Designing a minibinder against an Arc-like DNA binding domain protein

The starting design is an 87-residue minibinder that lays its first and third helices against an Arc-like DNA binding domain-containing protein from Lactobacillaceae.

Target sequence: MADKPKEKRFLLRLDEDLYDRLAAAADRENRSVNAHIVTILAASAKQTTFEHRQIIGQAIAGKQLNQKNGLVELSGIYYRFLIENNDPVDAKASYTVLESNGNILTLKKIT

Starting binder sequence: SEEDLRLLSPKERADMEYLLEIQMEVVEDLIAELGDEEAVAPYIARVEKLVAKAAERPTRRNFNRALKAFRKLIRKLMALIDEKRAQ

This is the structural model for those sequences.
């Protein structure tokens, strides 16, 4: 049996409204609530490990930030961006990646 | 180069697959914004073909070709969205 590793179990307490929303979403995807939650958690855990090691702290020239569509290209990969405090793009400034969350980067103006 | 043709390790493959996931999420957002997936159907077909090839033979070259196809699709989507906003 090579395909089923050990699992850990724990009790998760959720607000009733949150549980109902997750259950509804799971039903739309033909999944159990547990499978749906595991998918969300796995994506979050994978994203944090990869993005922390790969993208955080990169410098981005403001002229690379397309304010019309909210996209930036870094090393051939397009990401969505949000600027700290919702400030507008300053094409003459530089930014650093403070954090990433999937395809979304949070940027801080350096000066 | 010959290094680009070797089969990737499981860790290298996972890193490349993650980048494809990021690009797919961007594509999905842009298609939803444009509201017209048919306008980019040939670009989507090209991406699907190259992603399948990278899955079948996971080399750096095959993943990079899939990523290049994603860049072309994303650039086309951005251009179409810009045209829509100008109307």
């Amino acid at each position: 049996m090579a395909d089923k590793p050990k699992e850990k179990r724990f009790l998760l307490r959720l607000d009733e409204d949150l549980y109902d929303r997750l259950a509804a979403a799971a039903d739309r995807e033909n999944r159990s609530v547990n499978a749906h939650i595991v998918t969300i958690l796995a994506a979050s855990a994978k994203q944090t490990t990869f993005e922390h090691r790969q993208i955080i702290g990169q410098a981005i020239a403001g002229k690379q930030l397309n304010q019309k569509n909210g996209l930036v290209e870094l090393s051939g990969i397009y990401y969505r961006f949000l600027i700290e405090n919702n400030d507008p793009v300053d094409a003459k400034a530089s930014y650093t990646v403070l954090e990433s969350n999937g395809n979304i980067l949070t940027l801080k103006k350096i000066t | 180069s010959e290094e680009d043709l070797r089969l990737l390790s499981p860790k290298e493959r996972a890193d490349m697959e993650y980048l494809l996931e990021i690009q797919m999420e961007v594509v999905e957002d842009l298609i939803a914004e444009l509201g017209d997936e048919e306008a980019v159907a040939p670009y989507i077909a090209r991406v699907e073909k190259l992603v399948a090839k990278a899955a079948e033979r996971p080399t750096r070259r095959n993943f990079n070709r899939a990523l290049k196809a994603f860049r072309k699709l994303i650039r086309k989507l951005m251009a179409l969205i810009d045209e829509k906003r100008a109307q």

Binder residues Leu19, Ile22, Gln23, Val26, Leu30, Leu67, Ile74 and Met78 cover a largely hydrophobic patch around the target's strand residues Leu71, Ile77, Tyr78 and Tyr79. Salt bridges to the target's Lys46, Glu73 and Arg80 line the edges. All structures here, and all verdicts on whether binding rises, falls or holds, come from computation rather than measurement. Each mutant is built on and compared with the reference, the best design so far.

Q: What happens when the binder's glutamate 25 goes to aspartate and arginine 75 to leucine?

A: The pair is predicted to be roughly neutral, so the starting design remains the reference. Asp25 still rests against the target's Asn103. Leu75 gives up a salt bridge to target Glu73 and a hydrogen bond to target Tyr78, but binder Arg71 leaves target Gly76 to pair with Glu73, which may compensate.

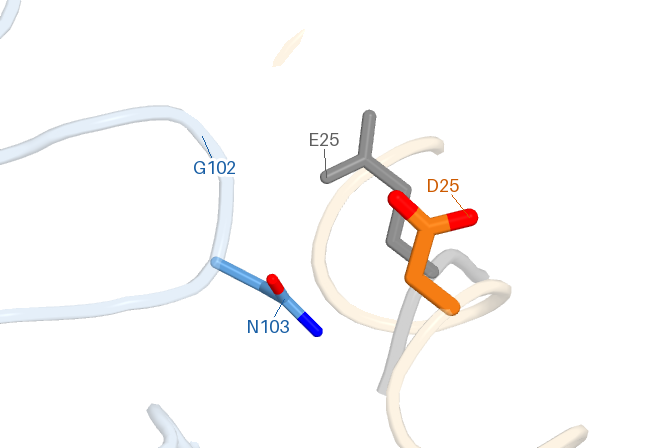
Glutamate 25 to aspartate beside target Gly102 and Asn103, with the old side chain gray, the new one orange and target residues blue. The close-ups each come from a single predicted structure, whose polar contacts are dashed; only those that persist from model to model count as bonds in the text.

Q: What about glutamine 23 to arginine with isoleucine 74 to valine?

A: Computed binding goes down sharply, and no reliable pose emerges. In the reference, Gln23 lies against target Ile77 and hydrogen bonds to the backbone of target Tyr78, whose side chain meets binder Ile74. Either change could disturb this central fit.

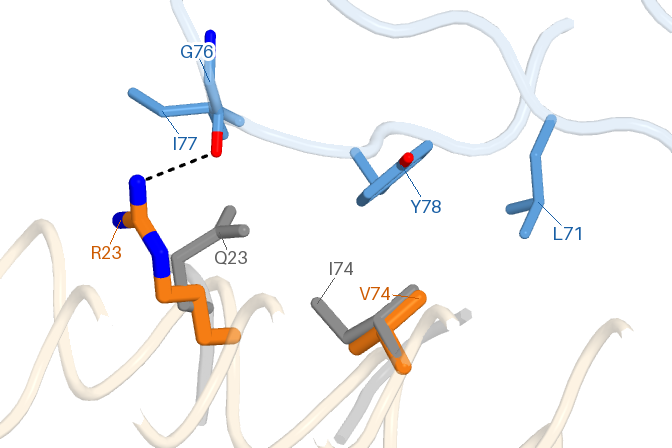
Glutamine 23 to arginine and isoleucine 74 to valine, near target Ile77 and Tyr78.

Q: How do leucine 19 to tyrosine and leucine 67 to tyrosine fare?

A: Predicted binding is essentially unchanged, and neither is kept. Both tyrosines preserve the leucines' contact with target Ile77, and Tyr19 also reaches target Glu51. There seems to be room for rings here, without much reward.

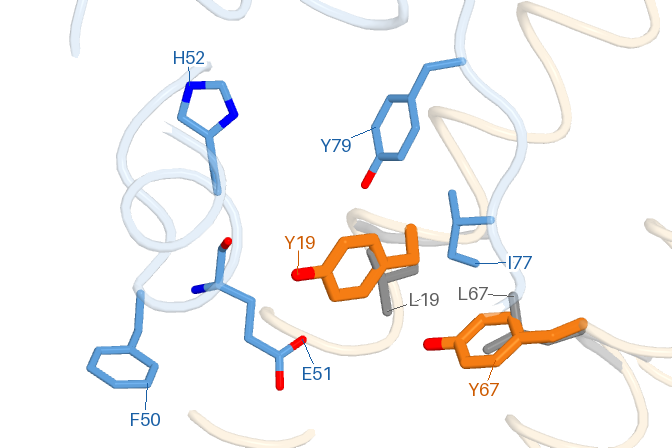
Leucines 19 and 67 to tyrosine, near target Phe50, Glu51 and Ile77.

Q: What comes of methionine 78 to phenylalanine with arginine 85 to lysine?

A: This mutant scores below the reference. Phe78 retains methionine's contacts with the target's Leu71 and Tyr78 and adds Asn69, while Lys85 loses arginine's hydrogen bond to the backbone of target Lys68. The lost bond or the stiffer ring could be responsible.

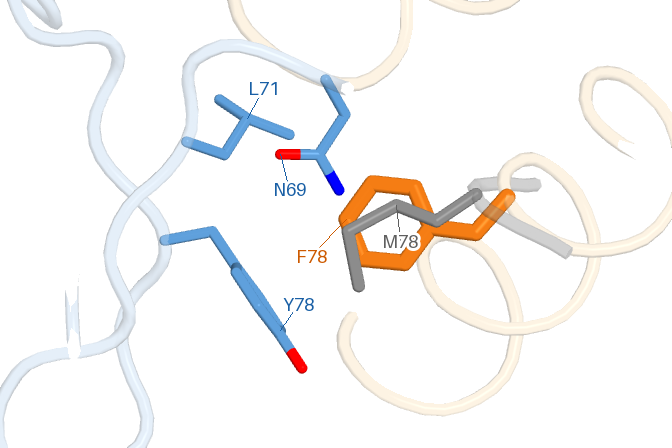
Methionine 78 to phenylalanine, with target Asn69, Leu71 and Tyr78.

Q: What follows from tyrosine 18 to histidine and aspartate 29 to glutamate?

A: The pair is predicted to be beneficial, and this mutant becomes the reference. Tyr18 leans on target Lys46, whereas His18 sits against the target's Phe50 and Glu51 and hydrogen bonds to the latter. Glu29, one carbon longer than aspartate, keeps the salt bridge to target Arg80 and adds a hydrogen bond to target Asn103. Binder Asp15 also pairs with target Arg53. Both changes plausibly contribute.

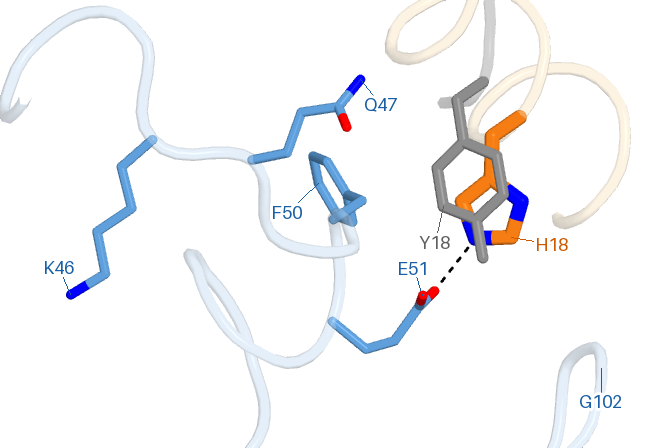
Tyrosine 18 to histidine, with target Lys46, Phe50 and Glu51.

Q: What do glutamine 23 to asparagine and isoleucine 74 to phenylalanine do?

A: The mutant is expected to be a much weaker binder, with no dependable pose. Asparagine keeps the amide but may be too short to reach the backbone of target Tyr78, and phenylalanine may crowd that residue's ring.

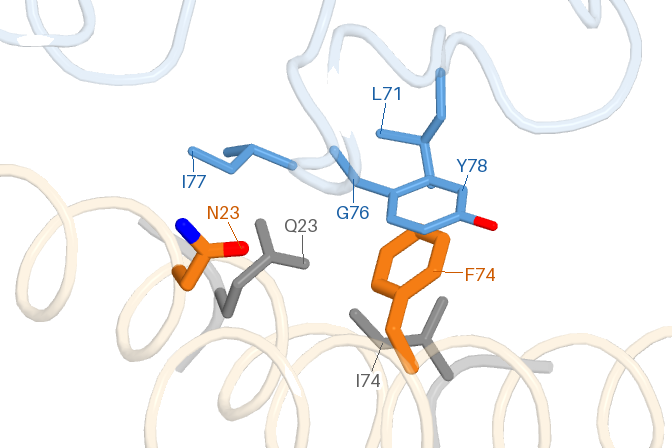
Glutamine 23 to asparagine and isoleucine 74 to phenylalanine, near target Ile77 and Tyr78.

Q: And histidine 18 to alanine with isoleucine 74 to phenylalanine?

A: Predicted binding is greatly reduced. Ala18 touches target Thr49 instead of Phe50 and Glu51, and binder Asp15 loses its salt bridge. Phe74 still meets target Tyr78, so the contacts point toward position 18, although both mutants carrying Phe74 fare badly.

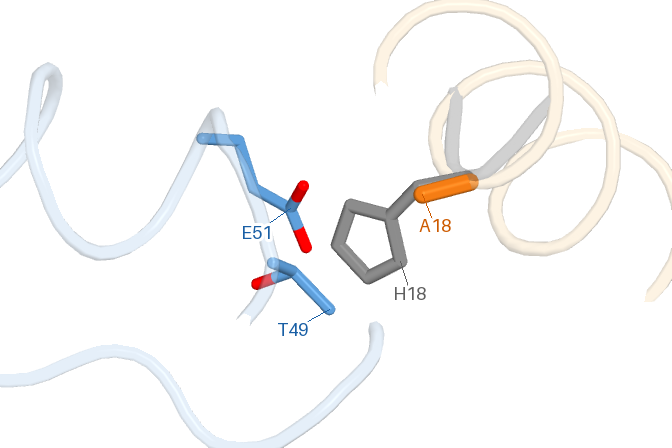
Histidine 18 to alanine near target Thr49 and Glu51, with the old binder laid onto the new pose.

Q: What is the effect of leucine 19 to tyrosine with methionine 78 to tyrosine?

A: Computed binding goes down. Tyr19 keeps the target's Phe50 and Ile77 and gains a hydrogen bond to its Gln54. The binder's new Tyr78 leaves the target's Leu71 and Tyr78 for Asn69. Since Tyr19 appears in an earlier neutral mutant, the lost methionine packing is the likelier cause.

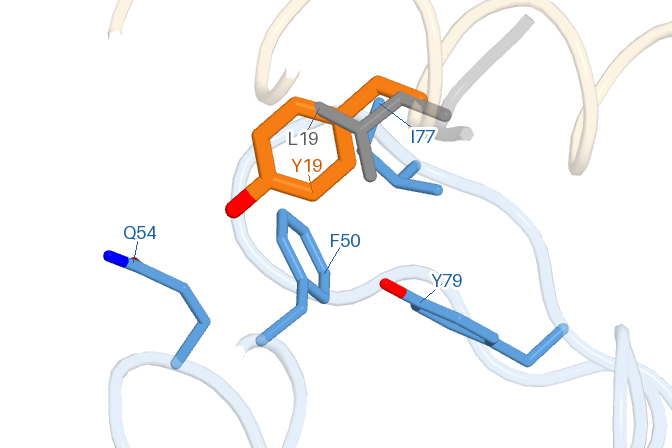
Leucine 19 to tyrosine, with target Phe50, Gln54 and Ile77.

Q: How about leucine 19 to methionine with isoleucine 74 to tryptophan?

A: The mutant scores far below the reference and cannot be placed with confidence. Methionine is a mild replacement for the leucine against target Phe50 and Ile77, so suspicion falls on the bulky tryptophan beside target Tyr78.

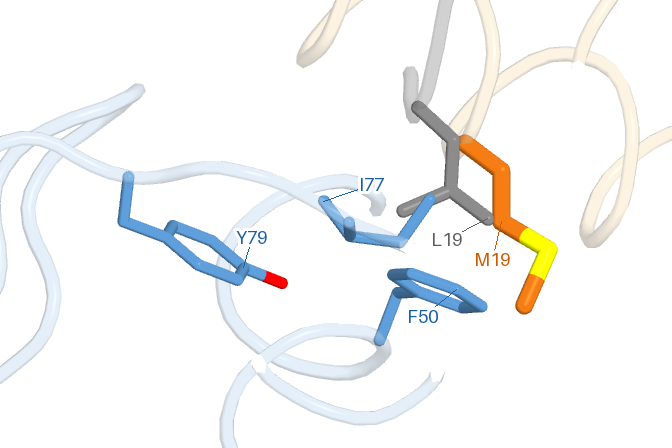
Leucine 19 to methionine, near target Phe50, Ile77 and Tyr79.

Q: What happens with histidine 18 to tyrosine and glutamate 25 to aspartate?

A: The pair is predicted to be deleterious. Tyr18 only grazes target Gly102, giving up histidine's hold on target Phe50 and Glu51. Asp25 stays against target Asn103 but lacks the backbone hydrogen bond that Glu25 makes in this reference. Aspartate seemed harmless earlier, which suggests that the histidine matters.

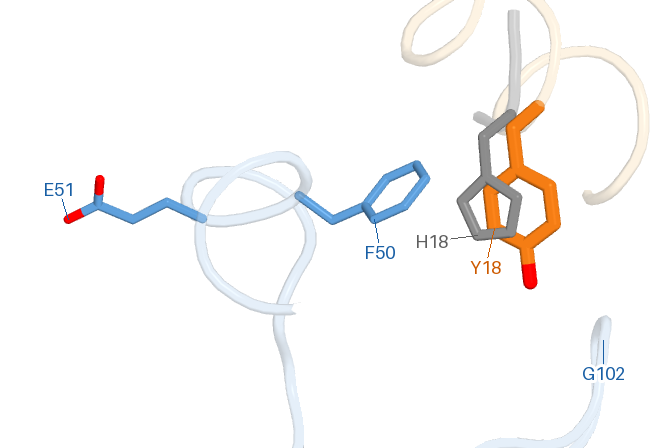
Histidine 18 to tyrosine, with target Phe50, Glu51 and Gly102.

Q: What results from glutamate 25 to serine and arginine 71 to asparagine?

A: Predicted binding is improved, and both changes join His18 and Glu29 in a new reference. Ser25 hydrogen bonds to target Asn103 itself, where glutamate bonds to the backbone. Asn71 keeps arginine's hydrogen bond to the backbone of target Gly76 and adds one to target Glu73. Short polar side chains may make such bonds with less loss of flexibility, though the credit cannot be divided.

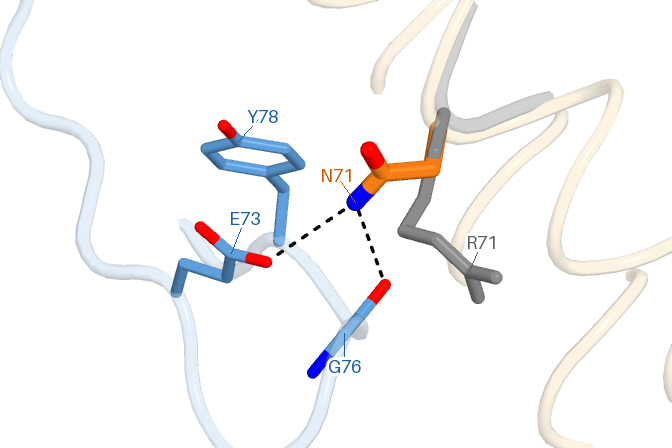
Arginine 71 to asparagine, with target Glu73, Gly76 and Tyr78.

Q: How do isoleucine 22 to valine and valine 26 to phenylalanine fare?

A: Computed binding falls steeply, leaving no trustworthy pose. Binder Ile22 and Val26 sit a helical turn apart, against the target's Tyr79 and Tyr78 respectively, and both touch its Asn103. Shrinking one and enlarging the other may spoil a close fit.

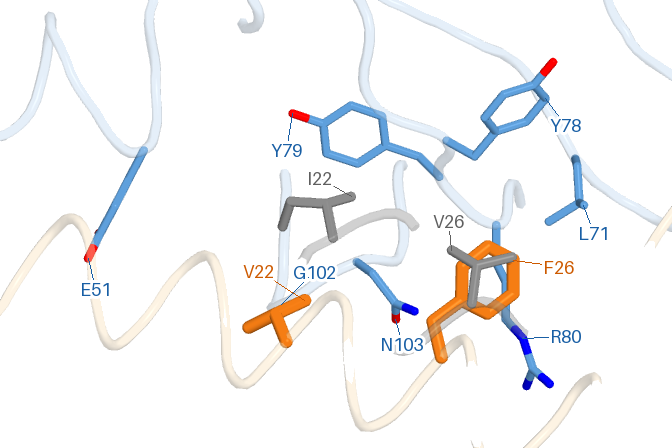
Isoleucine 22 to valine and valine 26 to phenylalanine, near target Tyr78, Tyr79 and Asn103.

Q: What about isoleucine 22 to asparagine with arginine 75 to tyrosine?

A: The pair is predicted to be strongly deleterious. Asn22 hydrogen bonds to the backbone of target Gly102 but leaves target Tyr79, and Tyr75 cannot form the salt bridge to target Glu73. Binder Asp15 and His18 lose their polar bonds too. The new bond seems a poor trade for hydrophobic packing.

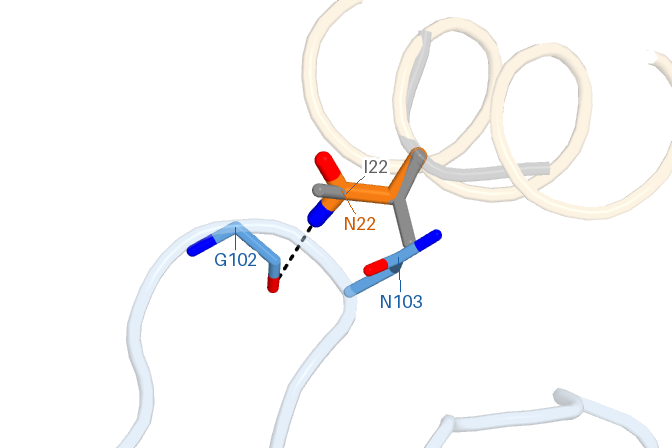
Isoleucine 22 to asparagine near target Gly102 and Asn103, with the old binder laid onto the new pose.

Q: What comes of isoleucine 22 to tyrosine with glutamate 33 to tryptophan?

A: A far weaker binder is expected. Tyr22 still contacts target Tyr79 and Asn103, and Trp33 reaches target Asn69, whereas glutamate merely brushes target Arg80. But the pose shifts, perhaps to fit the rings. Binder His18 loses target Glu51 and binder Asp15 loses target Arg53, and other residues' new contacts with Glu51 apparently do not compensate.

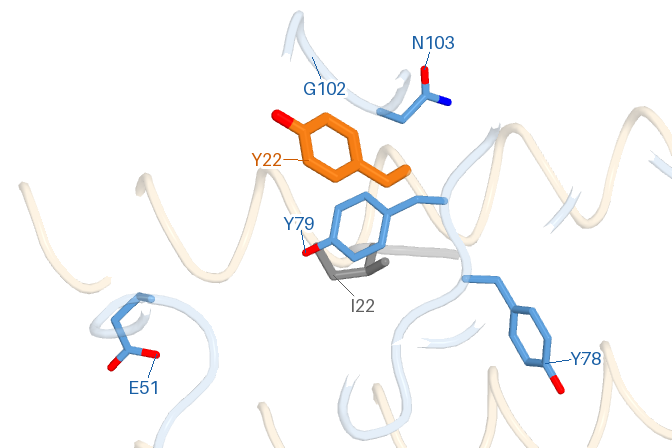
Isoleucine 22 to tyrosine, with target Tyr79, Gly102 and Asn103.

Q: What do leucine 19 to arginine and methionine 78 to glutamine do?

A: Predicted binding is sharply reduced. Arg19 keeps target Ile77 but loses target Phe50, while Gln78 trades target Tyr78 for a hydrogen bond to target Asn69. Binder Asp15 also loses its salt bridge and ends up near the like-charged target Glu51. Polar groups probably suit these greasy sites poorly.

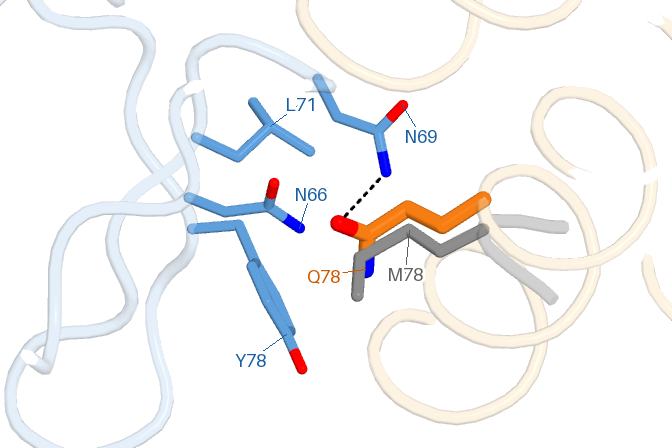
Methionine 78 to glutamine, with target Asn69, Leu71 and Tyr78.

Q: And valine 26 to glutamate with arginine 75 to phenylalanine?

A: This mutant scores well below the reference, and its pose is unresolved. Phe75 cannot pair with target Glu73, but leucine there seemed tolerable earlier. Burying the charge of Glu26 against target Tyr78 may be the larger problem.

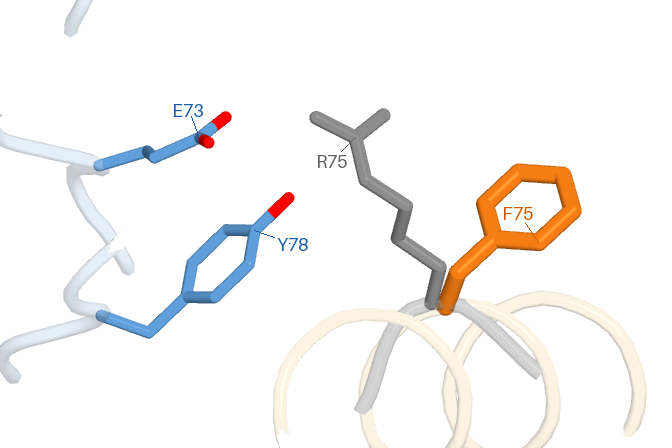
Arginine 75 to phenylalanine near target Glu73 and Tyr78, with the mutant laid onto the earlier design's pose.

Q: What follows from glutamine 23 to methionine and leucine 30 to methionine?

A: Computed binding drops a long way. Met30 touches target Leu71 just as leucine does. Met23 lies against the target's Ile77 and Tyr78 but cannot hydrogen bond to the Tyr78 backbone. Leaving that backbone group without its partner is the likely cost.

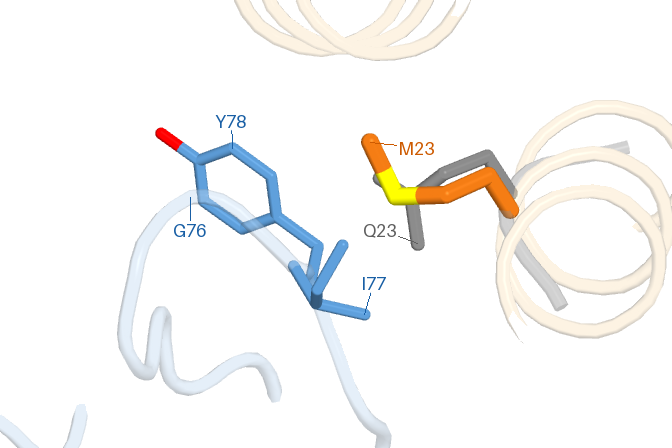
Glutamine 23 to methionine, with target Gly76, Ile77 and Tyr78.

The best design overall carries tyrosine 18 to histidine, glutamate 25 to serine, aspartate 29 to glutamate and arginine 71 to asparagine. It has a confidently modelled interface and is expected to be a much stronger binder than the start.

Final binder sequence: SEEDLRLLSPKERADMEHLLEIQMSVVEELIAELGDEEAVAPYIARVEKLVAKAAERPTRRNFNRALKAFNKLIRKLMALIDEKRAQ

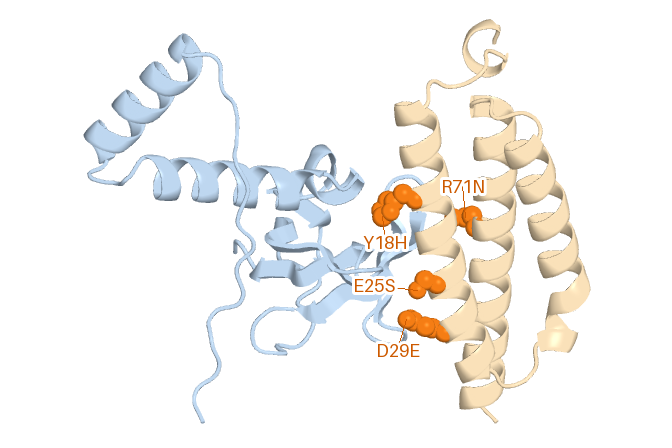
The final complex, with the target pale blue, the binder pale orange and side chains that differ from the start as orange spheres.

Because the changes come in pairs, lessons about single positions are inferences. At the center, the predictions favor medium-sized hydrophobic side chains: binder Ile22 on target Tyr79, binder Val26, Ile74 and Met78 around target Tyr78, and leucines at binder positions 19, 30 and 67, although 19 and 67 appear to accept tyrosine. They also favor binder Gln23, whose amide reaches the backbone of target Tyr78.

At the rim, they favor well-placed polar partners: binder His18 for target Glu51, binder Ser25 and Glu29 for target Asn103 and Arg80, and binder Asn71 for target Glu73 and Gly76, with binder Asp15, Arg75 and Arg85 retained. They argue against replacing Gln23, resizing the side chain at 74, or putting rings or polar groups at binder positions 22, 26 and 78.